The starting design is a 114-residue nanobody directed at the N-terminal domain of a bacterial resolvase. All structures and binding outcomes here come from computation, and none has been measured.

Target sequence: MFRAGLYARVSTDDQQTMPLQIRALREYTVRRGWMIALQVKEIGSGASERQLREKLLEAARRREIDVVLVWRLDRWGRSVADLLATLQELEHLGVGFVSLTEALDL

Starting nanobody: DVQLQESGGGLVQAGGSLRLSCAASGSLSSFFMVGWWRQAPGKEREFVARIVRGRPPELADSVKGRFTISIDSAENTLALQMNRLKPEDTAVYYCFALKFRDYWGQGTQVTVSS

Here is the predicted structure of the unmutated complex.
């Protein structure tokens, strides 16, 4: 069974868009026959820490998920450095990363 | 910006074989996952076979023992060898690759006549 970890994040001022992110992530997963193993929702201002994102990274380290899904890259990373560091860790663990609305150009 | 192009589809009689190929504009080894999906008329697209980096190939139960998926690193192509074809295998076959987003080919028609 291919296992997905979903991460959705909105600002304190924009909480009403959370259901849209969750629906998009879940539909993407179901359309591919993947199982939703973990779903993490986080509310925070743009510069704040992503404490609940750590739950997904820990699940990846424990080999409990196969892929991380986010709606946009800025939901996952707060900076280019943060984004690259976490993506490098996921790659090292053999865990995929998908952003639904943006292409990541390396 | 990854482009995938399938080839090798066609008409074949039941019991026959076909080999599909998928050429990629980028290195196939750089993807997290590559594979094949198919869609028969009036049905949803369904999983056929995949290779996830660092793992053995995986095939759908309906094609196990008949289909084989492989990567030719020298030619940078993904292949699907289809043996003992059945009319139920008739579909458009799509090459699929995943890195940070999904990439799909345009599809190649496989038709298996009885």
């Amino acid at each position: 069974m291919f296992r997905a970890g979903l991460y959705a994040r909105v600002s304190t001022d924009d909480q009403q868009t959370m259901p849209l992110q969750i629906r998009a992530l879940r539909e993407y997963t179901v359309r591919r026959g993947w199982m939703i193993a973990l779903q993490v929702k986080e509310i925070g201002s743009g510069a704040s820490e992503r404490q609940l994102r750590e739950k997904l990274l820990e699940a990846a380290r424990r080999r409990e998920i196969d892929v991380v899904l986010v709606w946009r890259l800025d939901r996952w990373g707060r900076s280019v450095a943060d984004l690259l560091a976490t993506l490098q860790e996921l790659e090292h663990l053999g865990v995929g990363f998908v952003s639904l609305t943006e292409a990541l150009d390396l | 910006d990854v482009q995938l192009q399938e080839s090798g589809g066609g008409l074949v009689q039941a019991g026959g074989s076909l080999r599909l190929s998928c050429a990629a504009s980028g290195s196939l080894s750089s993807f997290f996952m590559v594979g094949w999906w198919r869609q028969a008329p009036g049905k949803e697209r369904e999983f056929v076979a995949r290779i996830v980096r660092g793992r053995p190939p995986e095939l759908a139960d309906s094609v196990k023992g008949r289909f084989t998926i492989s990567i030719d690193s020298a030619e940078n192509t993904l292949a699907l060898q289809m043996n003992r074809l059945k009319p139920e295998d008739t579909a458009v076959y799509y090459c699929f690759a995943l890195k940070f987003r999904d990439y799909w080919g345009q599809g190649t028609q496989v038709t298996v006549s009885s």

Residues are numbered sequentially along each chain, without an antibody numbering scheme.

The binder sits against the target with all three of its CDR loops. In CDR1, F32 packs against the target's F2, V95 and G96, and M33 also meets F2. In CDR2, R50 lies against that same F2, while R53 and R55 form salt bridges with the target's E91 and D66. In CDR3, L98 meets the target's V98, F100 contacts its F97, L104 and L106 and pairs backbone to backbone with its S99, and R101 rests on its A103. The target's R32 forms a salt bridge with D102 of CDR3 and touches W37 of the binder's framework.

Each trial mutates the binder, starting from the best design so far and compared against it. Mutations carry forward only if the trial improves on that design.

## Trial 1: positions 53 and 100

Is binding lower or higher after R53→K and F100→Y?

Prediction: higher, so both mutations carry forward. K53 only grazes the target's E91, giving up the salt bridge. Y100 trades the target's L104 and L106 for helix residue L87, stays against F97, and adds a backbone hydrogen bond to F97 alongside the one to S99. This closer strand pairing may outweigh the lost bridge, though neither mutation is tested alone.

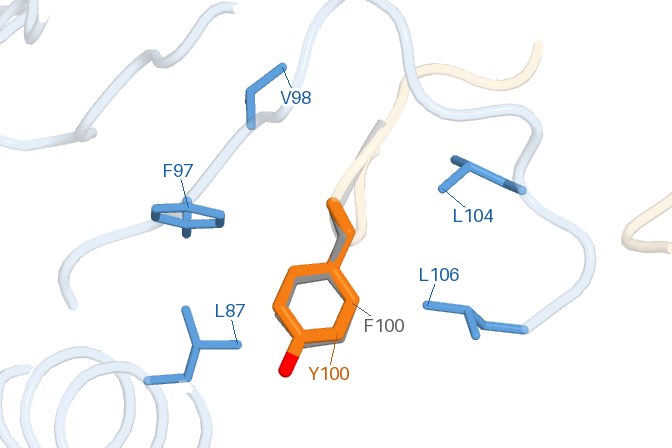
F100→Y beside the target's L87, F97, L104 and L106, with the old side chain gray, the new one orange and target residues blue. Only one of the repeated predictions is pictured each time, with dashes for its possible hydrogen bonds; the discussion ignores those that don't recur across predictions.

## Trial 2: positions 50 and 102

Would R50→L and D102→N be a gain or a loss for binding?

Prediction: a large loss. The variant has no reliable placement on the target. Leucine is shorter than the arginine that lay against the target's F2, and asparagine lacks the charge that paired with the target's R32. Either could be responsible.

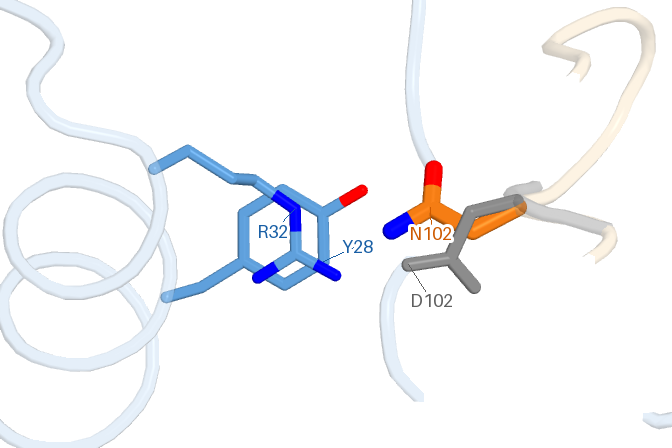
D102→N near the target's Y28 and R32, with the variant laid onto the earlier design's pose.

## Trial 3: positions 30, 53, 98 and 101

Would a variant with S30→R, K53→R, L98→I and R101→Y bind better or worse?

Prediction: better, and all four are kept. R101 had no lasting contact in the preceding design, whereas Y101 lays its broad ring along the target's loop at L100, T101, E102 and A103. R53 restores the bridge to the target's E91. I98 touches the target's W34 and V98 as leucine did, and R30 in CDR1, like serine, makes no stable contact.

Elsewhere, the binder's M33 gains the target's W34, D102 gains its Y28, and Y100 loses the backbone bond to its F97. The tyrosine and the restored bridge are plausible contributors.

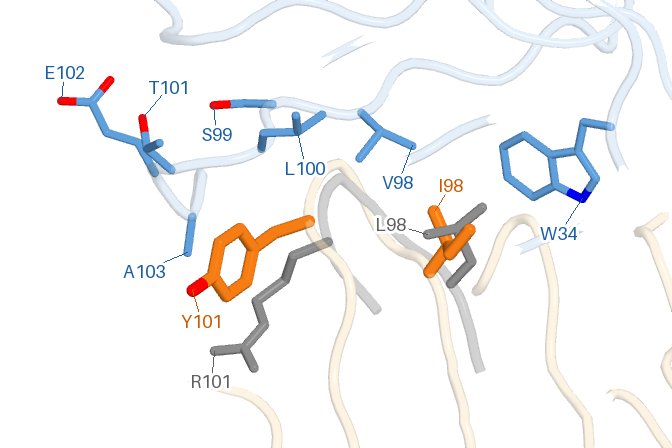
R101→Y and L98→I with the target's W34, V98 and L100 through A103.

## Trial 4: positions 32 and 53

Could F32→M and R53→E give the binder a tighter hold?

Prediction: no, a far looser one, with no dependable pose. Methionine replaces the flat ring against the target's F2, V95 and G96 with a flexible chain. Glutamate brings a negative charge toward the target's E91, which would probably repel it.

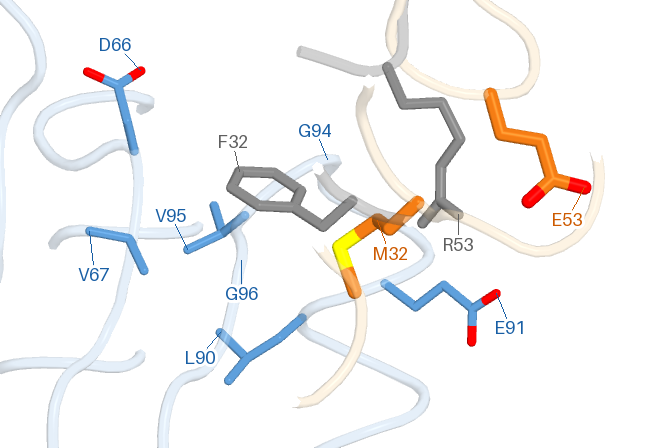
F32→M and R53→E with the target's E91, V95 and G96.

## Trial 5: positions 101 and 103

Does binding fall or rise after Y101→N and Y103→V, both in CDR3?

Prediction: it falls. Of the target loop that tyrosine covered, the smaller N101 reaches only A103. V103 loses a marginal contact with that same alanine. New hydrogen bonds from the binder's K99 to the target's L106 backbone, and from D102 to the target's Y28, apparently fail to offset the lost packing.

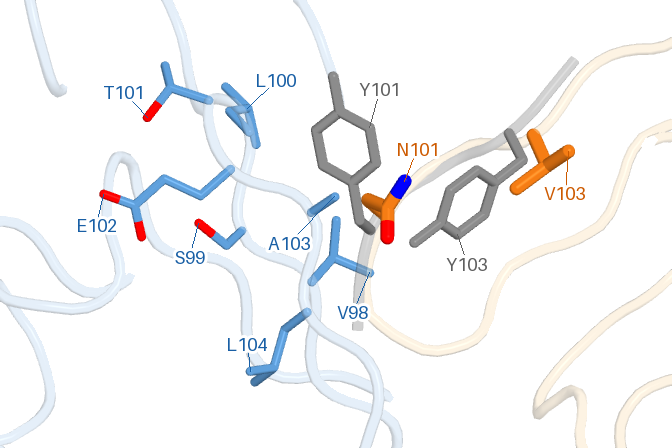
Y101→N and Y103→V beside the target's L100 through A103.

## Trial 6: positions 58 and 99

Would E58→Y in CDR2 and K99→H in CDR3 be a gain or a loss?

Prediction: a gain, and both join the best design so far. Neither position holds a steady contact with the target, before or after. The binder's D102 gains a hydrogen bond to the target's Y28, but that also appeared in trial 5, so the contacts leave this result largely unexplained.

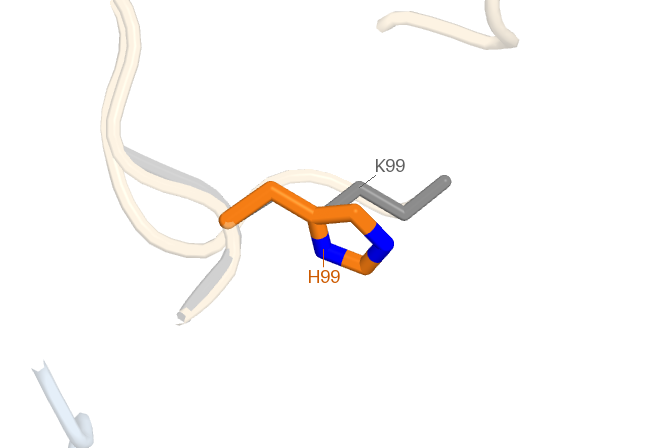
K99→H, with no target residue close enough to be drawn.

## Trial 7: positions 100 and 101

Would a variant with Y100→F and Y101→R bind better or worse?

Prediction: worse. F100 keeps the target's F97 and the backbone bond to S99 but lets go of L87 and L104. R101 reaches only the target's A103, and I98 slips off the target's V98. As in trial 5, losing the ring at binder position 101 accompanies poorer coverage of the target loop.

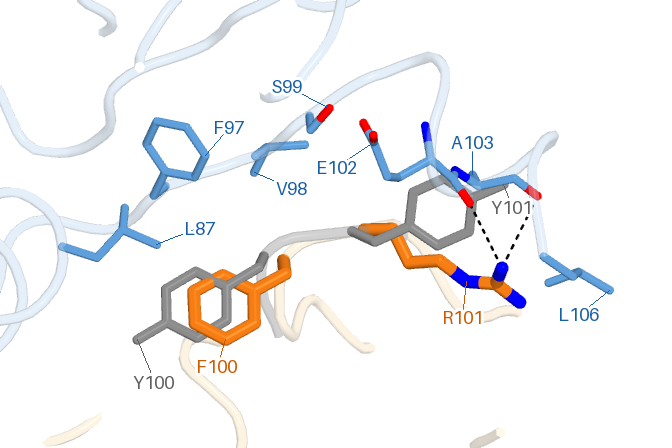
Y100→F and Y101→R with the target's L87, F97, S99 and A103.

## Trial 8: positions 32 and 100

Could F32→Y and Y100→I tighten the hold?

Prediction: no, they loosen it greatly, and the binder's placement becomes uncertain. F32 had nestled among the target's F2, V67, V95 and G96, a nonpolar patch that may have no room or partner for a hydroxyl. Branched isoleucine may also fit poorly where the ring of Y100 met the target's L87, F97 and L104.

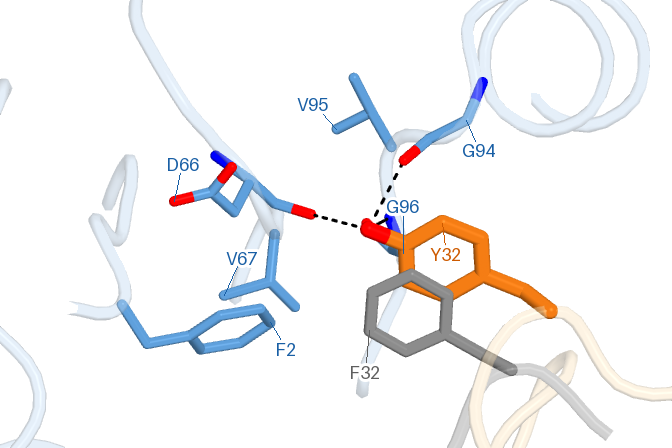
F32→Y among the target's F2, V67, V95 and G96.

## Trial 9: positions 32 and 98

Is binding lower or higher after F32→H and I98→M?

Prediction: much lower. The smaller, more polar H32 stays on the target's V95 and G96 and hydrogen-bonds to the G96 backbone, but loses F2 and V67. M98 keeps isoleucine's partners. The binder's R55 no longer packs on the target's D66, and Y101 leaves the target's L100 and T101.

New hydrogen bonds, from H99 to the target's E91 and from Y100 to its F97 backbone, do not rescue the variant. Packing seems to matter more here than added polar contacts.

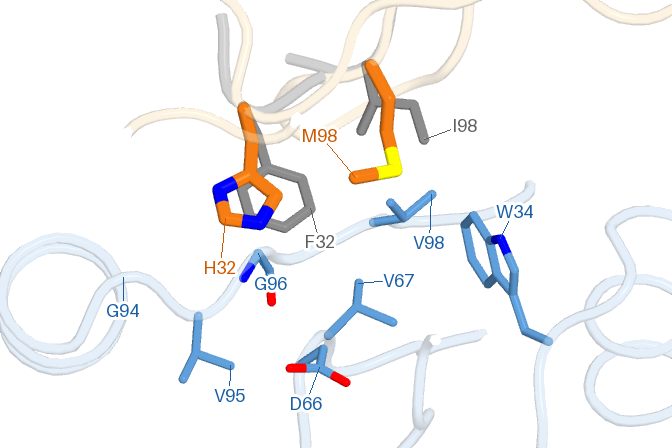
F32→H and I98→M with the target's W34, V67, V95, G96 and V98.

## Trial 10: positions 55 and 98

Would R55→K and I98→T be a gain or a loss?

Prediction: a large loss. K55 keeps the salt bridge to the target's D66 but lacks arginine's packing against it. Small, polar T98 loses the target's W34 and scarcely reaches V98. Y100 regains its backbone bond to the target's F97, yet preserving charge and adding a bond appear insufficient when packing thins.

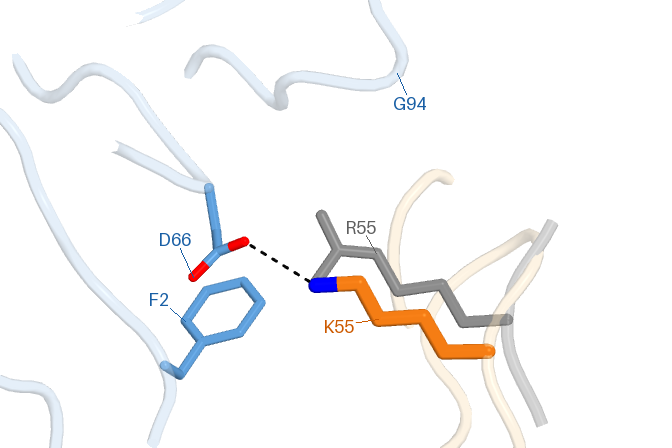
R55→K with the target's F2, D66 and G94.

## Trial 11: positions 50 and 103

Would a variant with R50→G and Y103→N bind better or worse?

Prediction: far worse, with no convincing pose. Glycine removes the side chain that lay against the target's F2 and may make CDR2 floppier. Y103 only brushed the target's A103, so position 50 is the likelier cause, although Y103 could help shape CDR3.

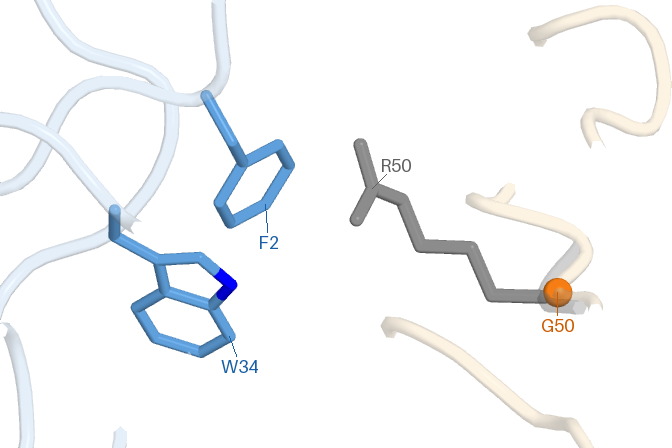
R50→G near the target's F2 and W34, with the variant laid onto the earlier design's pose.

## Trial 12: positions 32, 53, 55 and 100

Could F32→L, R53→N, R55→K and Y100→H give a firmer grip?

Prediction: no, a much weaker one, and no pose can be trusted. L32 and H100 offer less nonpolar surface to the patches around the target's V95 and F97. N53 cannot form a salt bridge with the target's E91, and K55 lacks arginine's flat tip for resting on its D66. These effects cannot be separated.

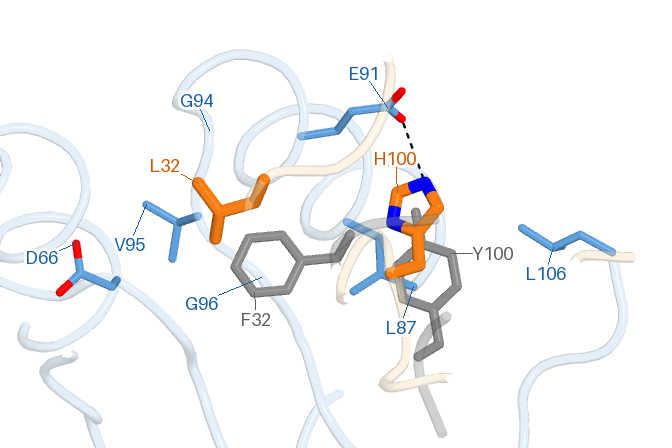
Y100→H and F32→L with the target's L87, E91, V95 and G96.

## Trial 13: positions 32 and 102

Does binding go down or up after F32→W and D102→L?

Prediction: far down, without a settled pose. Tryptophan may be too bulky for the patch around the target's V67 and V95. Leucine can make neither aspartate's salt bridge to the target's R32 nor its hydrogen bond to Y28.

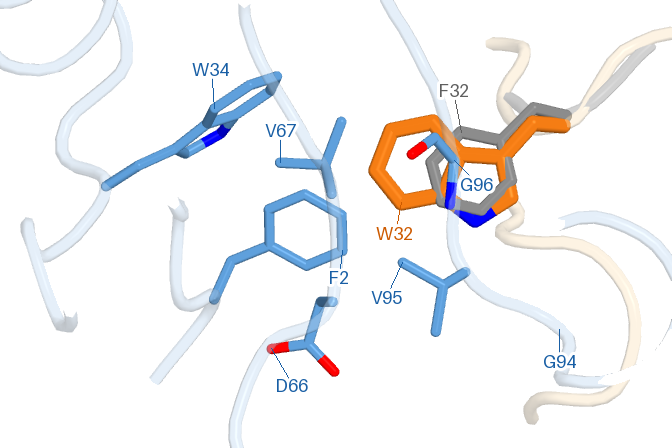
F32→W near the target's F2, V67, V95 and G96, with the variant laid onto the earlier design's pose.

## Trial 14: positions 53, 100, 101 and 103

Would R53→Q, Y100→F, Y101→S and Y103→F add up to a gain or a loss?

Prediction: a large loss. F100 keeps tyrosine's contacts and adds the target's L106, and F103 settles against the target's A103. However, Q53 loses the bridge to the target's E91, and S101 trades broad loop packing for a hydrogen bond to the target's E102 backbone. These last two changes probably dominate.

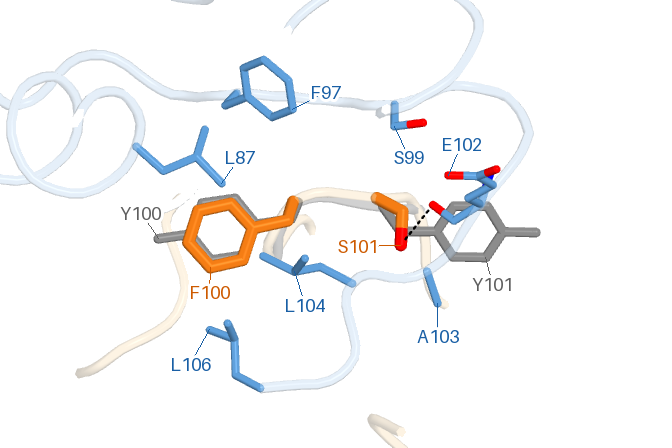
Y100→F and Y101→S with the target's L87, F97, E102 and L106.

## Trial 15: positions 100 and 102

Would a variant with Y100→F and D102→S bind better or worse?

Prediction: far worse, with no reliable placement. Other designs with F100 do hold a pose, so suspicion falls on S102. Serine is short and uncharged, a poor substitute for aspartate between the target's helix residues Y28 and R32.

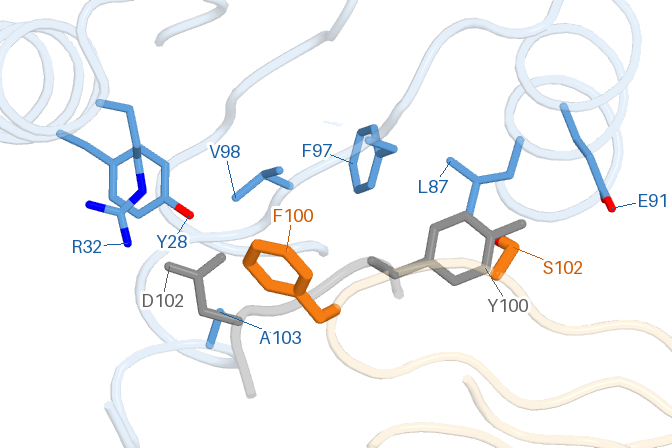
Y100→F and D102→S with the target's Y28, R32, L87 and F97.

## Trial 16: positions 33, 50, 98 and 100

Could M33→L, R50→F, I98→V and Y100→N strengthen the hold?

Prediction: no, they weaken it sharply and leave the pose unresolved. L33 and F50 reshape the surface facing the target's F2, V98 offers less bulk to the target's W34, and N100 puts a polar group where a ring met the target's F97. Any of these could contribute.

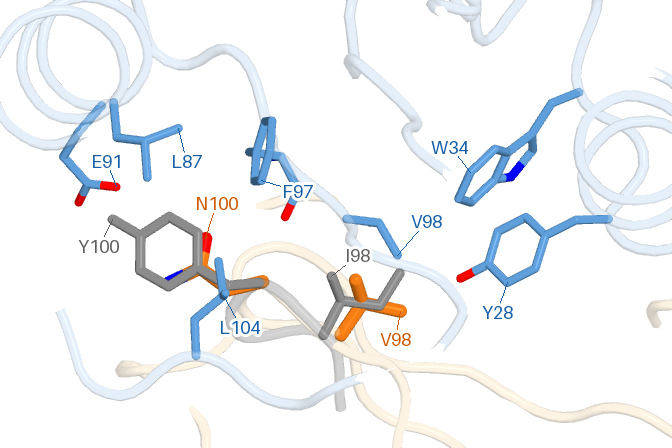
Y100→N and I98→V with the target's W34, L87, F97 and V98.

## Trial 17: positions 53 and 103

Is binding lower or higher after R53→L and Y103→E?

Prediction: much lower, with no dependable pose. Leucine offers no charge to the target's E91, and glutamate replaces a ring that just touched its A103. Trial 1 tolerated losing the bridge with lysine, so the positive charge may matter, or the cause may lie at position 103.

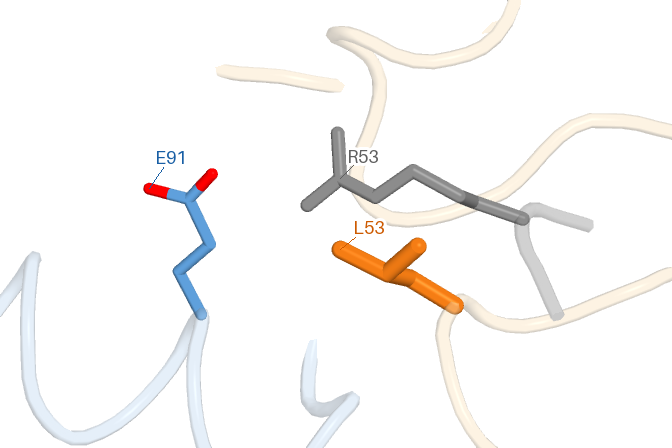
R53→L beside the target's E91.

## Trial 18: positions 53 and 100

Would R53→G and Y100→I be a gain or a loss?

Prediction: a large loss, and the placement is again uncertain. Glycine leaves nothing to pair with the target's E91. Isoleucine is nonpolar, but it may not reproduce a flat ring's fit against the target's L87, F97 and L104.

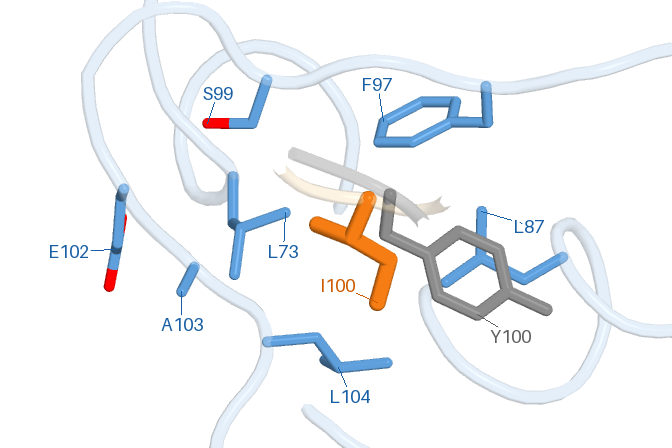
Y100→I near the target's L87, F97 and L104, with the variant laid onto the earlier design's pose.

## What the target wants

The best design overall comes from trial 6 and carries S30→R, E58→Y, L98→I, K99→H, F100→Y and R101→Y. It is predicted to bind far better than the start, with a confidently modelled interface.

Final nanobody: DVQLQESGGGLVQAGGSLRLSCAASGSLSRFFMVGWWRQAPGKEREFVARIVRGRPPYLADSVKGRFTISIDSAENTLALQMNRLKPEDTAVYYCFAIHYYDYWGQGTQVTVSS

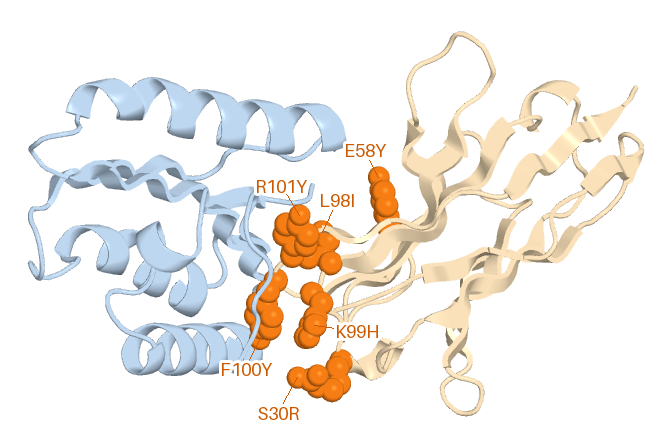
The whole final complex, with the target pale blue, the binder pale orange and side chains that differ from the start as orange spheres.

Since mutations always come in groups, each position's role is an inference. The predictions favor three aromatic anchors on the binder: phenylalanine at 32 against the target's F2, V67, V95 and G96; tyrosine at 100 against its L87, F97 and L104, with backbone pairing to S99; and tyrosine at 101 along its L100 to A103 loop. Phenylalanine can also hold a pose at 100. Binder position 98 suits isoleucine or leucine against the target's W34 and V98, while M33, R50 and V52 surround the target's F2 and W37 rests on its R32.

Around this packing, the predictions favor matched charges: the binder's R53 facing E91, R55 facing D66, and D102 facing the target's R32 and Y28.

They disfavor replacing the binder's F32, R50 or D102, removing the positive charge at 53, or giving up the tyrosine rings at 100 and 101 for smaller side chains. Variants that replace Y103 also fare worse, though its role is unclear. Above all, avoid trading broad packing for an extra hydrogen bond, which repeatedly accompanies weaker predicted binding.